# A helical minibinder against an OmpH family protein

The target was an OmpH family outer membrane protein from Quatrionicoccus australiensis: MTVNHAAFPNPPQDISPAMQQSTPRTLALAALVALFSSTAFAEGTKIAFINSERIVREAPASILASKKIEGEFSARQAELQRSANELAEKQTYLAEKKGSLSESMLRSKESEIKDLTISFERRQREFREELQARQIEATSGILEKANEAIQRLAKKENLDMVIQDAVSVSQGVDITDRVLKLMAEE

The starting design was a 93-residue minibinder: NKLDEARVALFFLMPLMQIFQNQVQQSGDSPDSDSDSEENKDMLQKLKDKLEELKEKIKEAEDEVDDEDDKKRLQFIKSMEEMQQKQLDEYLQ

In silico complex, binder last:
């Protein structure tokens, strides 16, 4: 008799508290999966920017190459400068002594100065041309090294595209400093 | 380091001067193209701008350099800038 009302009062319709707590966790996991899927869709393409002029200008290889070229040409430049000074001294001496020299000595000195001037100008032109050619060669080598570093960085970071010209670039897209660091390490 | 900046500015300028000289020689062989003349004017302006940049870097380095070896290196850069300026001035005659 007591069993009727105590045993059969409407049992709680509620599932155990553990089962009801499972429902909020299940909905949170579903929402998390949906948010994760949306985030993954947004990261489809990685584009980076490089400043090629900065790379050539600031690369350790550029600094080293420019110092090496300076060392290779420094002695010849100093010789050209001494020749220019000697020529100027001869011209000044002739101008000061012109009234005391015979006509034949004057013509001899003027011919000597003319010949030295022609020789100096040829040597100066040859020096300039050789230096320019050497620097063009070194610049090409630096650009090849930069391209190799860019390719390695792009592969390592899964970059889809690296561009050199842009109207506007955010700081996070610009990899120039990282390329320079990679070139310094290798 | 202002000396390194000046050295690299010279290094960047000299290939441009070579390209300009080649274009001028090509124009002399084919003298009457308006397109070639306009490209020569554009390149000339780029060279003038780069020469001015180099001069500014040299002045900045002069204020900073106090080591005797670095003064010699800076003098080399100044001598090369003077040669490039003279070459450009000869073209403009």
């Amino acid at each position: 008799m007591t069993v009727n009302h105590a045993a059969f009062p409407n049992p709680p319709q509620d599932i155990s508290p553990a089962m009801q707590q499972s429902t909020p966790r299940t909905l949170a996991l579903a929402a998390l999966v949906a948010l994760f899927s949306s985030t993954a869709f947004a990261e489809g393409t990685k584009i980076a920017f490089i400043n090629s002029e900065r790379i050539v200008r600031e690369a350790p290889a550029s600094i080293l190459a420019s110092k090496k070229i300076e060392g290779e040409f420094s002695a010849r430049q100093a010789e050209l400068q001494r020749s220019a000074n000697e020529l100027a001294e001869k011209q000044t001496y002739l101008a000061e002594k012109k009234g005391s020299l015979s006509e034949s000595m004057l013509r001899s000195k003027e011919s000597e100065i003319k010949d030295l001037t022609i020789s100096f100008e040829r040597r100066q032109r040859e020096f300039r041309e050789e230096l320019q050619a050497r620097q063009i060669e070194a610049t090409s080598g630096i650009l090849e090294k930069a391209n190799e570093a860019i390719q390695r960085l792009a592969k390592k970071e899964n970059l889809d595209m690296v561009i050199q010209d842009a109207v506007s670039v955010s700081q996070g897209v610009d990899i120039t400093d990282r390329v320079l660091k990679l070139m310094a390490e290798e | 380091n202002k000396l390194d900046e000046a050295r690299v500015a010279l290094f960047f300028l000299m290939p441009l001067m070579q390209i300009f000289q080649n274009q001028v020689q090509q124009s002399g062989d084919s003298p009457d193209s308006d397109s070639d003349s306009e490209e020569n004017k554009d390149m000339l302006q780029k060279l003038k701008d780069k020469l001015e940049e180099l001069k500014e870097k040299i002045k900045e380095a002069e204020d900073e350099v106090d080591d005797e070896d670095d003064k010699k290196r800076l003098q080399f850069i100044k001598s090369m800038e003077e040669m490039q300026q003279k070459q450009l001035d000869e073209y403009l005659q």

The site lay on a helical surface. Binder helix 1 ran past the target's charged E53 and R57 and set F11 among target residues S66, Q135, A138, T139 and I142. Binder helix 3 covered a hydrophobic patch formed by the target's F73, F127 and L131.

All structures and binding outcomes described here were computed, not measured. Each variant was made from the best design so far, called the working design, and compared with it.

## Helix 1 and its charged borders

Next to the starting design, the R7K/K86E variant was predicted to bind worse, and it was dropped. Binder R7 had rested against the target's S66 and K67 and formed a salt bridge with E70, while binder K86, on helix 3, only grazed target Q124. The variant could not be placed reliably, so its contacts offered no explanation.

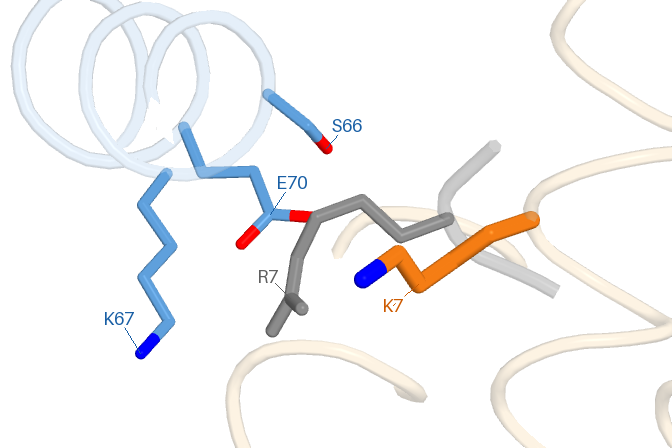
R7K beside target S66, K67 and E70, with the old side chain gray, the new one orange and target residues blue. These views use one predicted model apiece and draw its polar contacts as dashes; some don't hold up in repeat predictions, and the text doesn't count them.

With F12V on the binder, predicted affinity rose greatly, and this became the working design. The phenylalanine had touched target E53 and V56, whereas valine met E53 and R57. Binder D4 and V8 also reached target I63, and binder F11 reached target S62, suggesting that the smaller side chain let helix 1 settle more closely.

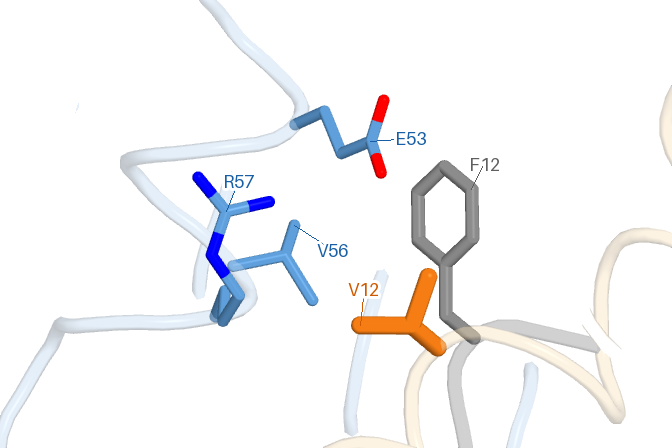
F12V with target E53, V56 and R57.

Checked in silico, M14I looked like a wash, and methionine stayed. Both side chains lay against target L131, Q132 and Q135, a surface that apparently accepted either a flexible or a branched hydrophobic group.

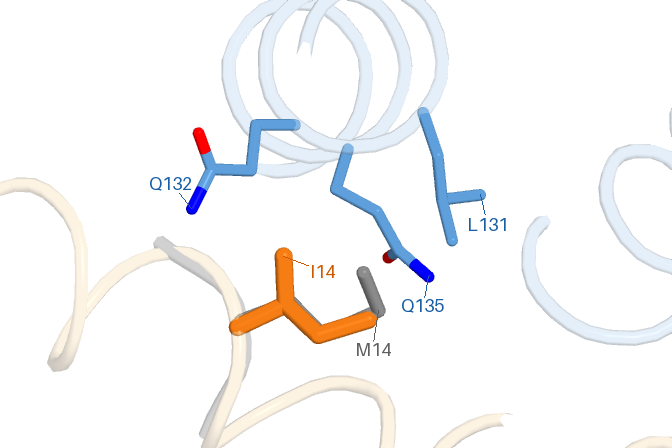
M14I with target L131, Q132 and Q135.

## Helix 3 and the aromatic patch

F76W produced weaker predicted binding and was set aside. Tryptophan kept the phenylalanine's contacts with target E70, F73, S74 and Q77 and extended to F127 and L131, but binder M80 lost its hold on L131. The larger ring may have gained surface at its neighbor's expense.

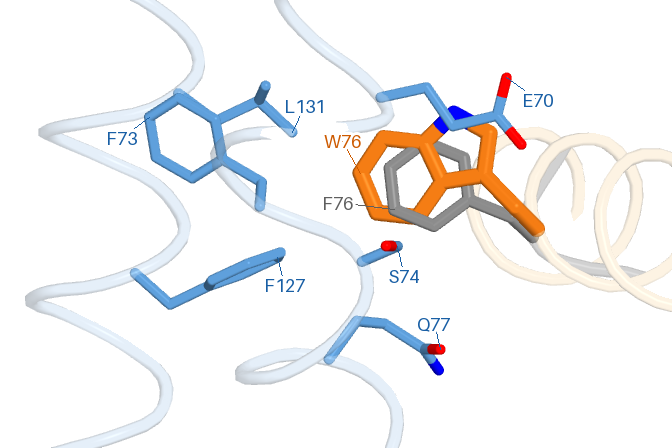
F76W among target E70, F73, S74, Q77, F127 and L131.

M17I/F76V/M80F/M83V was expected to make a far looser binder than the working design and was discarded. Binder M17 had only brushed target Q132, but the other replaced residues had together covered the target's F73, F127 and L131. No dependable pose emerged. Disturbed packing on that patch was a plausible cause, though no single substitution could be blamed.

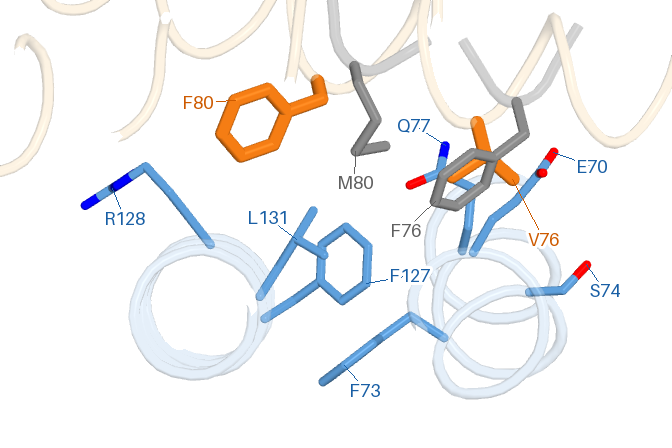
F76V and M80F with target residues including F73, Q77, F127 and L131.

## The charged rim and the adjoining core

Next to the working design, the R7H/Q21V variant was predicted to bind about equally well, and it was not kept. Histidine gave up the salt bridge to target E70 but still touched that residue and hydrogen-bonded to the backbone of target S66. Binder D4 paired with target K67, perhaps in compensation, although binder R73 brought a like charge near it. Binder Q21 had scarcely reached target Q132, and valine made no lasting contact.

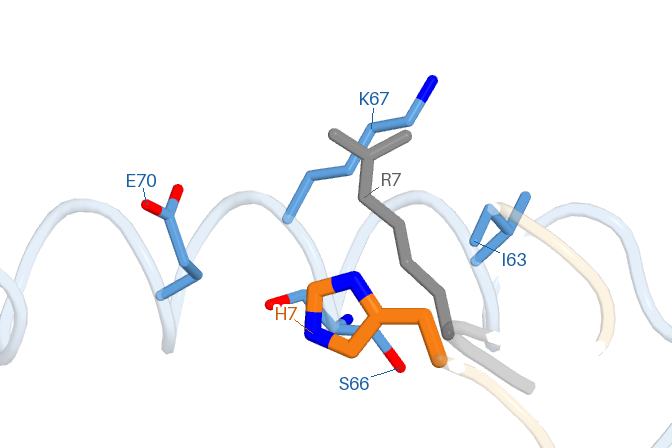
R7H with target I63, S66, K67 and E70.

With K50E/F76W, computed affinity increased, and both substitutions entered the working design. On binder helix 2, K50 had paired with target E53 while sitting near the like-charged R57; glutamate reversed this, pairing with R57 while sitting near E53. Tryptophan again reached target F127 and L131 as binder M80 lost L131, and binder R7 lost its bridge to target E70. Since F76W alone had hurt the same parent, the gain probably came from K50E, by itself or in concert with the tryptophan.

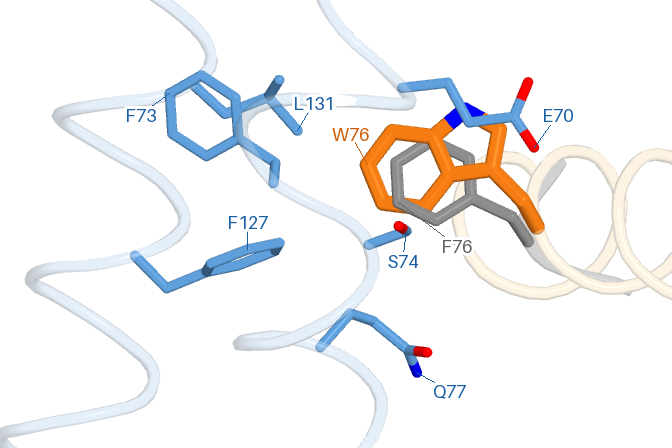
F76W with target E70, F73, S74, Q77, F127 and L131.

In silico, W76H looked like a severe downgrade, so tryptophan remained. Histidine touched and hydrogen-bonded to target Q77 but lost E70, F73, S74, F127 and L131. Binder R7 regained its bridge to target E70, yet these polar bonds seemed a poor exchange for a broad hydrophobic ring.

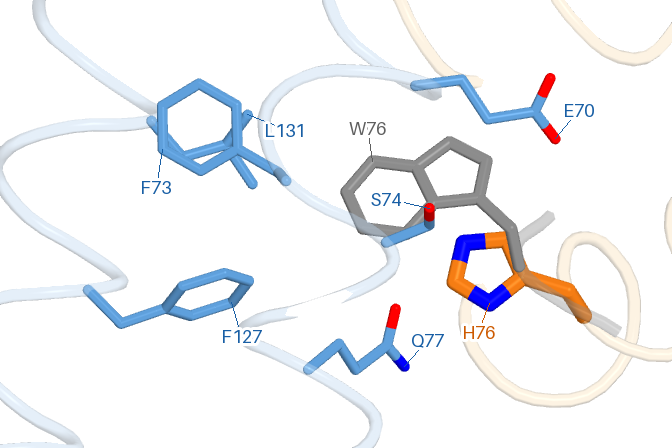
W76H with target E70, F73, S74, Q77, F127 and L131.

M14N/R73Y produced much weaker modelled binding and was rejected. Asparagine kept the methionine's contact with target Q135 but lost L131. Tyrosine touched target S66 and K67 as well as the arginine's partner, E70. A short polar group at position 14 may have been costly where isoleucine had been tolerated, but the tyrosine's effect could not be separated.

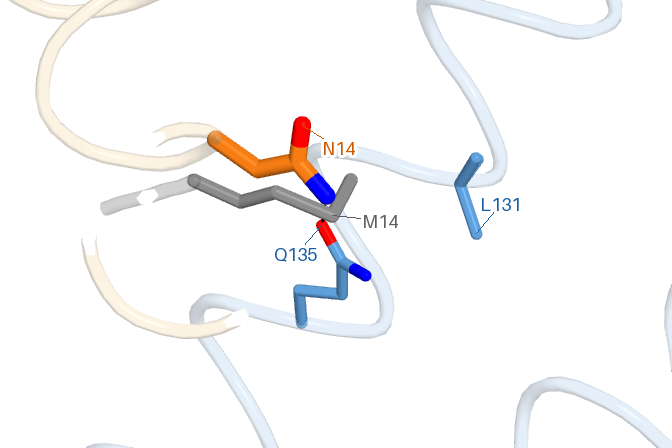
M14N with target L131 and Q135.

R7K/Q21D was predicted to make the binder far looser and was not retained. Binder R7 had lain against target K67 despite their like charges, and binder Q21 had skimmed target Q132. These modest contacts did not explain so large a loss, and the variant's placement was uncertain.

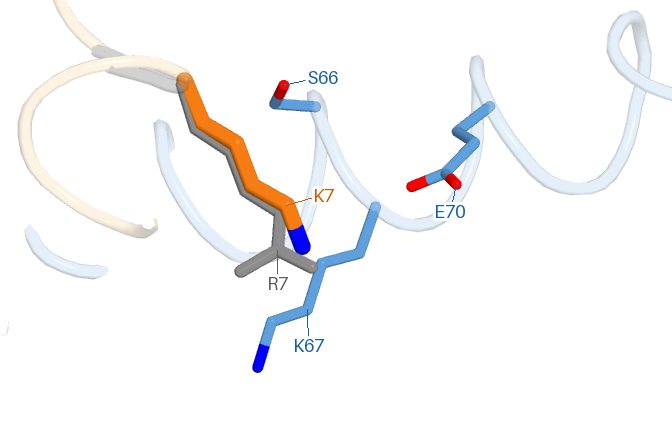
R7K, with the variant laid onto the earlier design's pose, beside target S66, K67 and E70.

## The packing faces of helices 1 and 3

Next to the working design, the Q18A variant was predicted to bind better, and it was carried forward. Glutamine had rested on target I136; alanine touched both I136 and Q132, and binder Q21 gained a hydrogen bond to Q132. A small, helix-favoring residue probably allowed a closer approach.

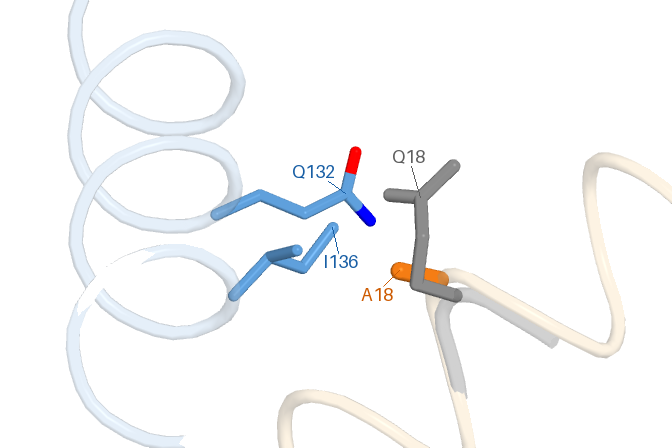
Q18A with target Q132 and I136.

With W76N, computed affinity fell sharply, and the working design stood. Asparagine held only target Q77, through packing and a backbone hydrogen bond, abandoning E70, F73, S74 and F127. Binder A18 also lost target I136, and binder Q21 lost its bond to target Q132. As with histidine, the patch appeared to need more nonpolar bulk.

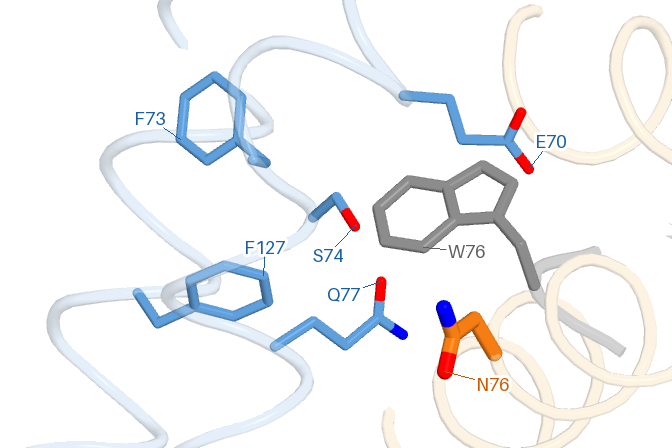
W76N with target E70, F73, S74, Q77 and F127.

Checked in silico, R7K/M14Q/A18L/R73E looked like a major downgrade and was discarded. No trustworthy pose was found. Binder R73 had formed a salt bridge with target E70, which glutamate might repel. Added polarity beside target L131, crowding near target I136 or the lysine beside target K67 could also have contributed.

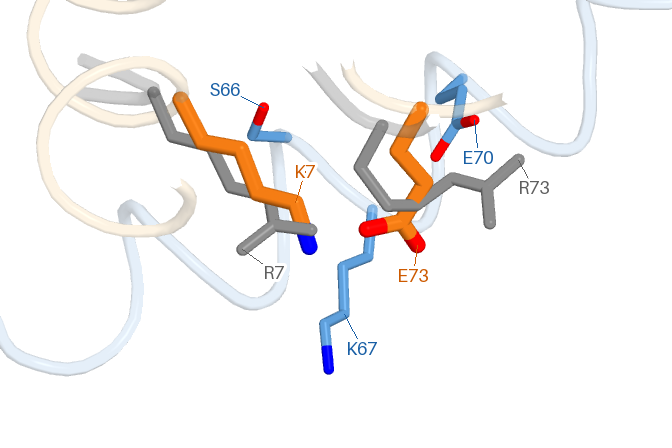
R7K and R73E with target S66, K67 and E70.

## The surface around target E53 and R57

P15A/L16Y/R73H/K86D produced tighter predicted binding and became the working design. Alanine kept the proline's contact with target Q135, added T139 and may have regularized helix 1. Tyrosine hydrogen-bonded to target E53, where leucine had made no stable contact. On helix 3, histidine replaced the salt bridge to target E70 with a hydrogen bond. Binder D86 only grazed target R128, but binder E90 gained a salt bridge to it, while binder Q21 lost its hydrogen bond to target Q132. The credit could not be divided among the substitutions.

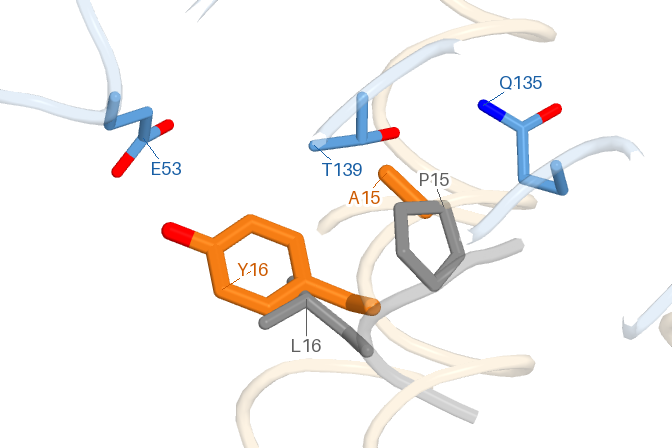
P15A and L16Y with target E53, Q135 and T139.

V12R was expected to make a looser binder, and valine was kept. Arginine still touched target R57 but brought a like charge to it. Binder E50 lost its bridge to R57, and binder A15 lost target T139. Both repulsion and bulk probably played a part.

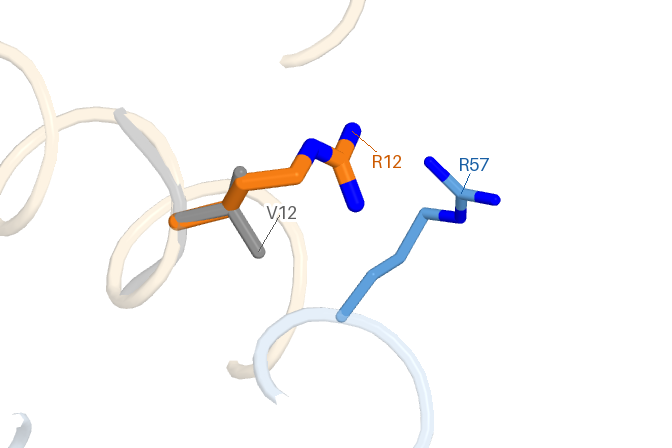
V12R beside target R57, with the old binder laid onto the new pose.

## The whole interface

The best design, predicted to bind far better than the start, carried F12V/P15A/L16Y/Q18A/K50E/R73H/F76W/K86D: NKLDEARVALFVLMAYMAIFQNQVQQSGDSPDSDSDSEENKDMLQKLKDELEELKEKIKEAEDEVDDEDDKKHLQWIKSMEEMQQDQLDEYLQ

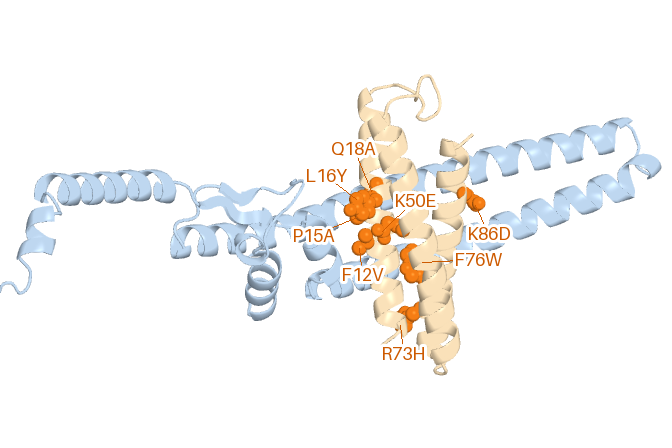
The final complex, with the target pale blue, the binder pale orange and side chains that differ from the start as orange spheres.

The predictions favored a binder with aromatic anchors on helices 1 and 3. Binder F11, never varied, sat among the target's V56, A65, A138 and I142. Binder position 76 needed a large hydrophobic ring against target F73, either phenylalanine or, alongside E50, tryptophan. Methionine or isoleucine served at binder position 14, and binder M80 and M83 covered target F127.

Around these anchors, the predictions preferred small side chains on the binder: valine at 12 and alanine at 18. At the rim they favored binder E50 facing target R57, while binder A15, Y16, H73 and D86 were supported only as a group. They argued against bulk or positive charge at binder position 12 and smaller polar residues at 76. Lysine at 7 and polar residues at 14 also looked best avoided, though both were tried only alongside other substitutions.